# Mutating a minibinder against a Paenibacillus LytTr domain protein

The starting design was a 63-residue, three-helix minibinder set against a LytTr DNA-binding domain-containing protein from Paenibacillus.

Target sequence: MLNHVQLTYYESKTSGVDIMIIIGVKIHDRTGMESDFVELSLGDVNYIDLWQPTKSKEKCPAYHTEGGSYLSLRTLKDVSKAYANYGFKPYDSSTIINENRIAKTETTDSGSNIYFDDGTFVRVRSKL

Starting binder: MTLREIFEKEDADYRKLLGIPDREPEGESIAEDARRYRRFFEDGGPPPLSEEVNRGFDELEAL

This is the structural model for those sequences.
Amino acid sequence: MLNHVQLTYYESKTSGVDIMIIIGVKIHDRTGMESDFVELSLGDVNYIDLWQPTKSKEKCPAYHTEGGSYLSLRTLKDVSKAYANYGFKPYDSSTIINENRIAKTETTDSGSNIYFDDGTFVRVRSKL
Amino acid sequence: MTLREIFEKEDADYRKLLGIPDREPEGESIAEDARRYRRFFEDGGPPPLSEEVNRGFDELEAL
């Protein structure tokens, strides 16, 4: 109720990202029950890449957050289109970055390292 | 949430984000989504899906 910071000036940022709820599936510590499907805030997602189950020839998009990583119910193409207006940009063919959560970037010989506020990073092939 | 509610909500949210009307023919069906995810879930290894979740997928795939 008294969190005035959320009321006063946060509408000047990418609106809707922190309140957009998406559904992901636990990659680790699954039980085989509906609790493996988890509601996430889109604004908490640092980046999306592709994950391949051990037995599968196909890959599934994965949402990576400070609290863990979760499989998307969509394809990479679908999430790229759906979240484009929410600050998510493709940085290479397999990686979509939430630009709202970038803390810094670092150019490397083969691309870039994208660092997030929680101290984690992802490597992408695009030079920035 | 039940499995059906999960997949119906996800489909509805996806259509809303893309601005697709409910009758847009280009959206993937809930049954096809359920079938795809059931395979990924099973391919991810143990534990096996519970009987309740398997019934949920059976119902969704029959749509």

Binder helix 1 laid Leu3, Ile6 and Phe7 against target Phe37, paired Glu10 with target Arg74, and reached a target helix through Tyr14, Leu17 and Leu18. Helix 2 brought Arg36 and Tyr37 to target Leu73, while the following loop and helix 3 met the target stretch from Arg30 to Glu34.

The structures were modeled, and every effect on binding is a prediction drawn from them, not a measurement.

## Trial 1: M1H

M1H was expected to reduce affinity. The binder's first residue had only grazed target Glu34 and Glu39, yet the histidine variant could not be placed reliably. Such light contacts do not explain the loss, and methionine stayed.

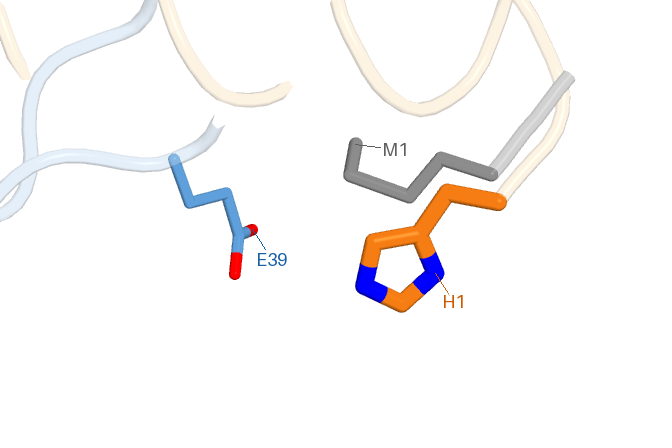
M1H near target Glu39, with the old side chain gray, the new one orange and the target blue. These views use one predicted model apiece and draw its polar contacts as dashes; some don't hold up in repeat predictions, and the text doesn't count them.

## Trial 2: R36N

Lower affinity was also expected from R36N, in helix 2. The arginine had hydrogen-bonded to the backbone of target Leu73, and with asparagine no dependable binding arrangement emerged. The shorter side chain may have been unable to reach that backbone.

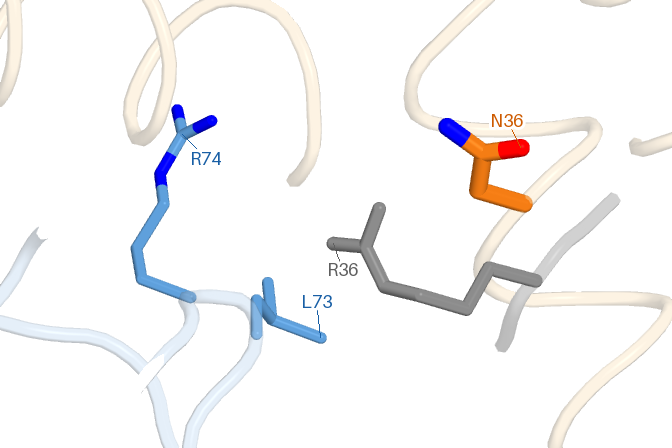
R36N beside target Leu73 and Arg74.

## Trial 3: L17A

L17A, in helix 1, was expected to enhance affinity. Leucine had rested against target Met20, Tyr83 and Tyr86. Alanine kept the first two and exchanged Tyr86 for Ala82. Elsewhere, binder Phe7 gained target Leu73, while binder Glu52 lost its packing with target Glu34. A methyl group may have let the helix settle more comfortably into this hydrophobic patch. This variant became the working design.

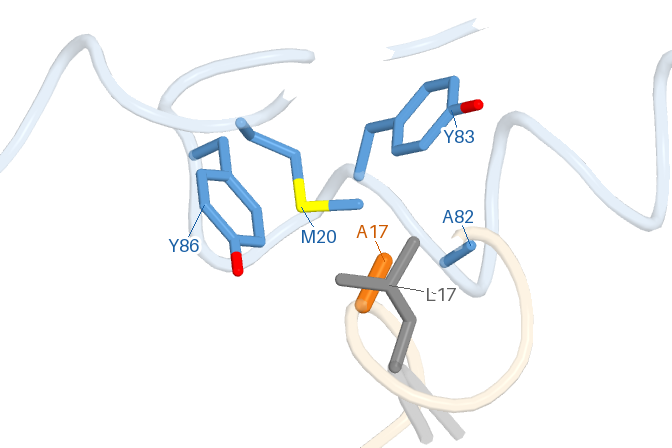
L17A among target Met20, Ala82, Tyr83 and Tyr86.

## Trial 4: K9Y

K9Y was expected to reduce affinity sharply. In the working design, this helix 1 lysine lay along target Ile23 and formed a salt bridge with target Glu39. The tyrosine variant had no trustworthy placement, plausibly because a rigid, neutral ring could not replace a flexible chain with a charged tip.

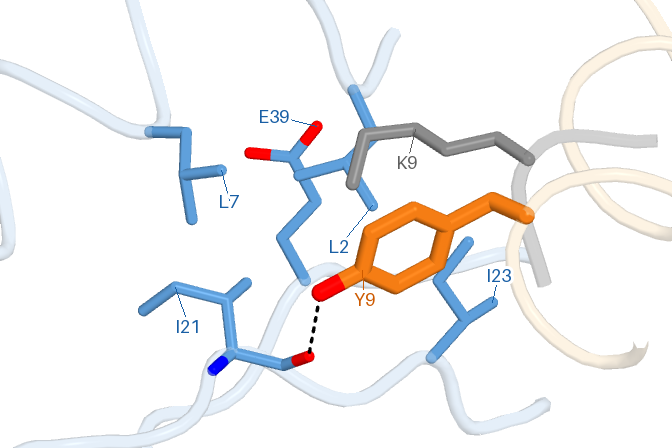
K9Y with nearby target residues, including Ile21, Ile23 and Glu39.

## Trial 5: I6M

A large drop in affinity was predicted for I6M. Isoleucine had touched target Ile23, Glu34 and Phe37, and methionine gave up Glu34. Binder Lys9 and Ala17 also lost target Ile23 and Tyr83, respectively. New contacts from binder Glu10 to target Ile22 and binder Phe57 to target Phe37 apparently did not compensate.

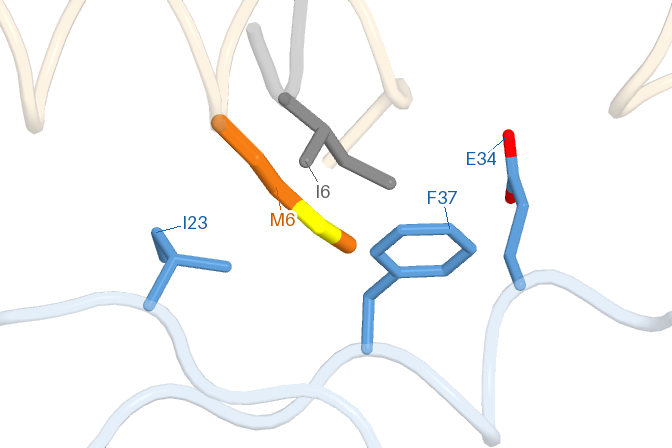
I6M against target Ile23, Glu34 and Phe37.

## Trial 6: R36P

R36P was expected to reduce affinity greatly, and it left the binder's position uncertain. Like asparagine, proline removed the arginine that bonded to target Leu73. It also lacks a backbone NH, so it may have distorted helix 2 as well.

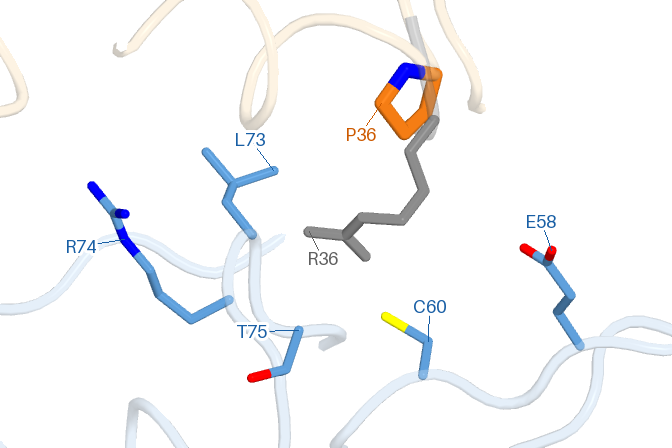
R36P laid onto the working design's pose, near target Glu58, Cys60, Leu73, Arg74 and Thr75.

## Trial 7: S29W

With S29W, affinity was expected to fall. Neither serine nor tryptophan made a lasting target contact from this binder loop, so the interface offered no explanation. Serine was retained.

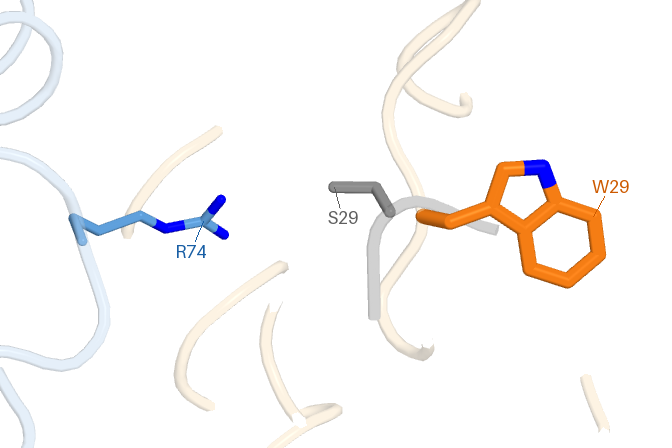
S29W shown with target Arg74.

## Trial 8: L18D

L18D was expected to reduce affinity severely. This helix 1 leucine had covered target Lys81 and Ala82, and the aspartate variant gave no convincing complex. Although a nearby lysine might seem to invite an acid, the site probably depended on nonpolar contact with the lysine's carbon chain and the alanine.

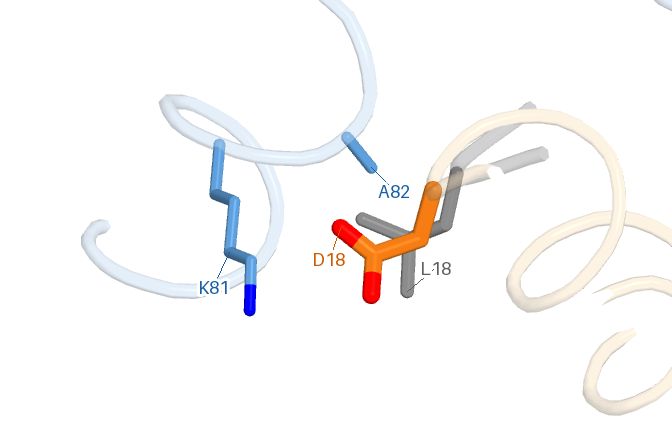
L18D next to target Lys81 and Ala82.

## Trial 9: D33R

The charge reversal D33R, in helix 2, was expected to enhance affinity greatly. Aspartate had formed a salt bridge with target Arg74. Arginine instead leaned on target Leu73, despite bringing a like charge close to Arg74.

Binder Tyr37 left target Phe37, gaining contact with target Cys60 and a hydrogen bond to the backbone of target Ser72, while binder Phe41 picked up target Phe37. Better seating of helix 2 seems to have outweighed the electrostatic cost. D33R joined L17A in the working design.

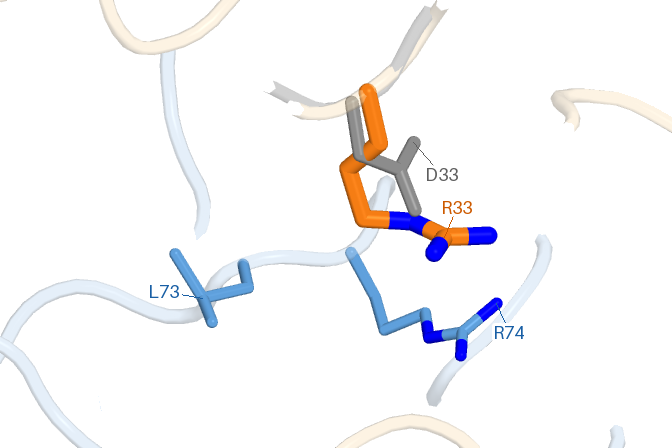
D33R alongside target Leu73 and Arg74.

## Trial 10: F7R

Much weaker binding was predicted for F7R. The helix 1 phenylalanine had spanned target Phe37 and Leu73, and with arginine the binder found no reliable fit. Putting a charge between two hydrophobic side chains was the likely problem.

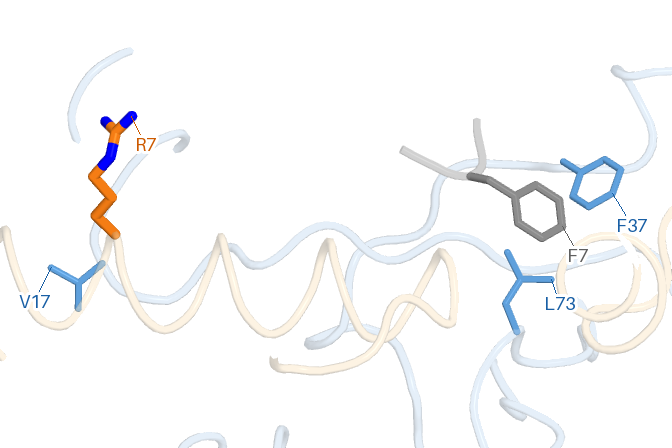
F7R superimposed on the working design's pose, with target Val17, Phe37 and Leu73.

## Trial 11: F41L

F41L, in helix 2, was expected to enhance affinity. Phenylalanine had pressed against target Val25, Arg30 and Phe37, whereas leucine only brushed the last two. Reduced contact does not itself explain a gain, though the ring may have crowded the site. The working design now carried L17A, D33R and F41L.

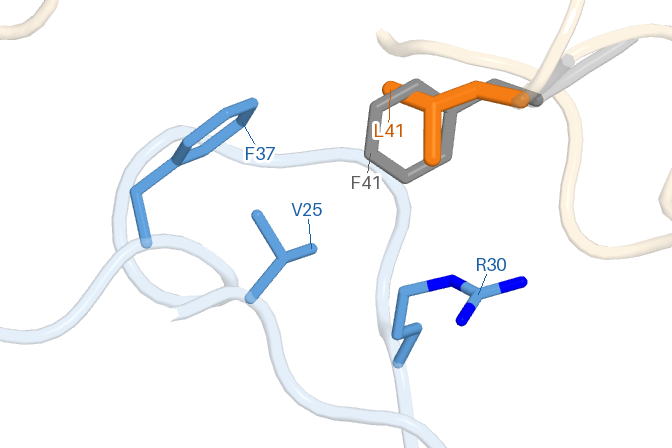
F41L facing target Val25, Arg30 and Phe37.

## Trial 12: I6W

I6W was expected to leave affinity about the same. Tryptophan kept isoleucine's contacts with target Glu34 and Phe37, added target Ile23, Val38 and Glu39, and hydrogen-bonded to the Glu34 backbone. Binder Lys9 and Asp13 also gained target Ile23 and Ile21, respectively. The broader footprint brought no predicted benefit, so isoleucine stayed.

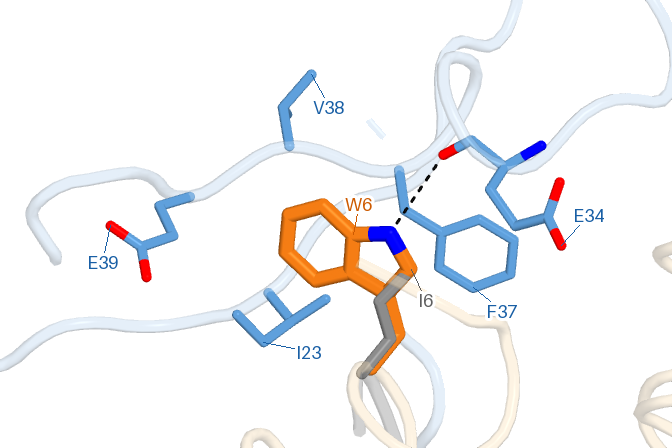
I6W among target Ile23, Glu34, Phe37, Val38 and Glu39.

## Trial 13: I6M

On the updated working design, I6M was again expected to reduce affinity sharply. Methionine held target Phe37 but lost Glu34. Binder Phe57 gained target Phe37, while binder Lys9 and Lys16 lost their packing with target Glu39 and Met20, respectively. Since tryptophan was tolerated, bulk was an unlikely cause. Contact with target Glu34, which isoleucine and tryptophan shared, may have mattered more.

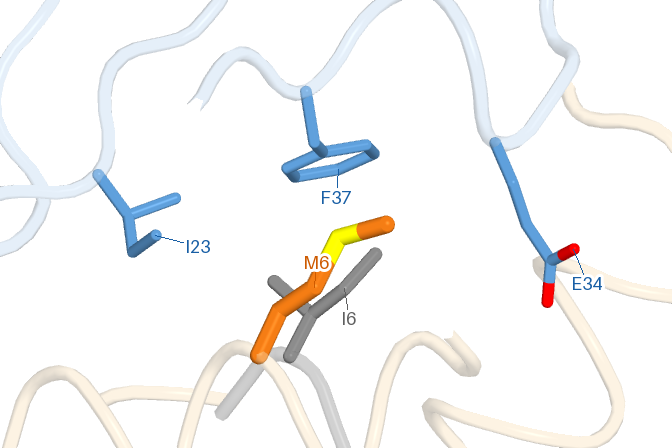
I6M with target Ile23, Glu34 and Phe37.

## Trial 14: D13E

Little change in affinity was expected from D13E. Aspartate had skimmed target Met20 and Ile21 from helix 1, and the longer glutamate settled against Ile21. That extra reach apparently counted for little, and the mutation was not kept.

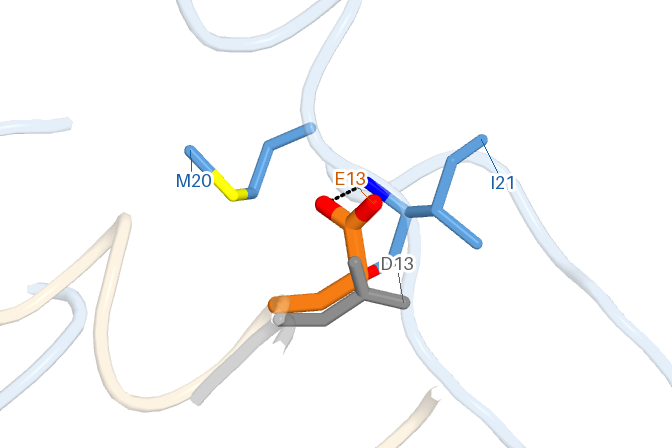
D13E near target Met20 and Ile21.

## Trial 15: D43E

D43E was predicted to be roughly neutral for affinity. Either acid made only glancing contact with target Lys55 and Ser56 from helix 2, so the added length found no new partner. Aspartate remained.

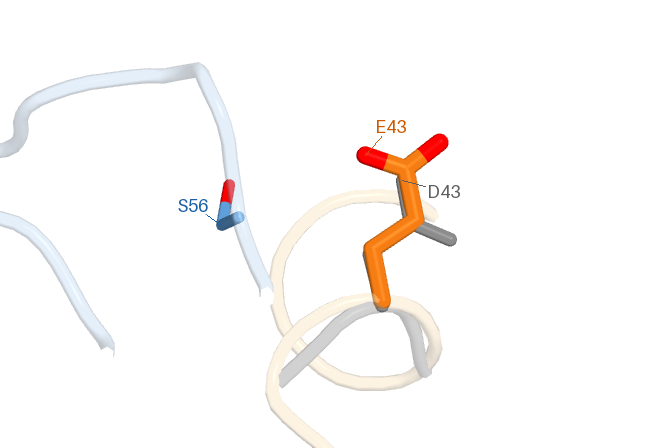
D43E beside target Ser56.

## Trial 16: G44Q

G44Q left the expected affinity essentially unchanged. Glycine, late in helix 2, had no persistent target contact, while glutamine reached target Arg30 and Pro53. Ordering a flexible side chain may have offset those contacts, and the mutation was not carried forward.

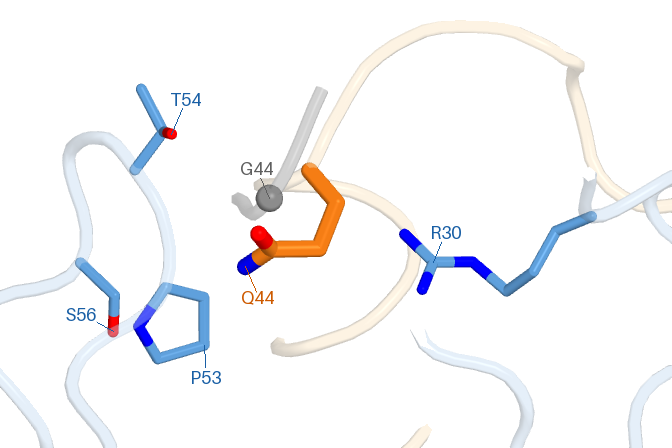
G44Q with target Arg30, Pro53, Thr54 and Ser56.

## The design with L17A, D33R and F41L

The best design overall combined these three mutations and was expected to bind far more strongly than the start, through a confidently modeled interface.

Final binder: MTLREIFEKEDADYRKALGIPDREPEGESIAERARRYRRFLEDGGPPPLSEEVNRGFDELEAL

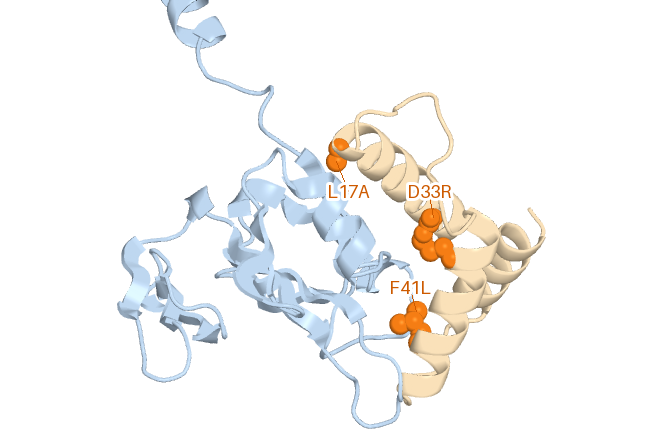
The whole final complex, with the target pale blue, the binder pale orange and the L17A, D33R and F41L side chains as orange spheres.

## What this target wants from a binder

The predictions favored a hydrophobic center on target Phe37 and Leu73, supplied by binder Leu3, Ile6, Phe7 and Tyr37. Around it lay salt bridges from binder Lys9 to target Glu39 and from binder Glu10 and Asp11 to target Arg74. Binder Arg36, Tyr37 and Ser50 added hydrogen bonds to the target backbone. Several of these positions were never mutated, so their roles rest on modeled contacts alone.

On the binder, the predictions preferred a small alanine at 17 beside a nonpolar leucine at 18, long arginines at 33 and 36 reaching target Leu73, and leucine over phenylalanine at 41. Position 6 accepted isoleucine or tryptophan, and larger side chains at 13, 43 and 44 offered no clear gain. The mutations to avoid were those putting charge at the hydrophobic positions 7 and 18, methionine at 6, tyrosine at 9, or asparagine or proline at 36, along with the unexplained M1H and S29W.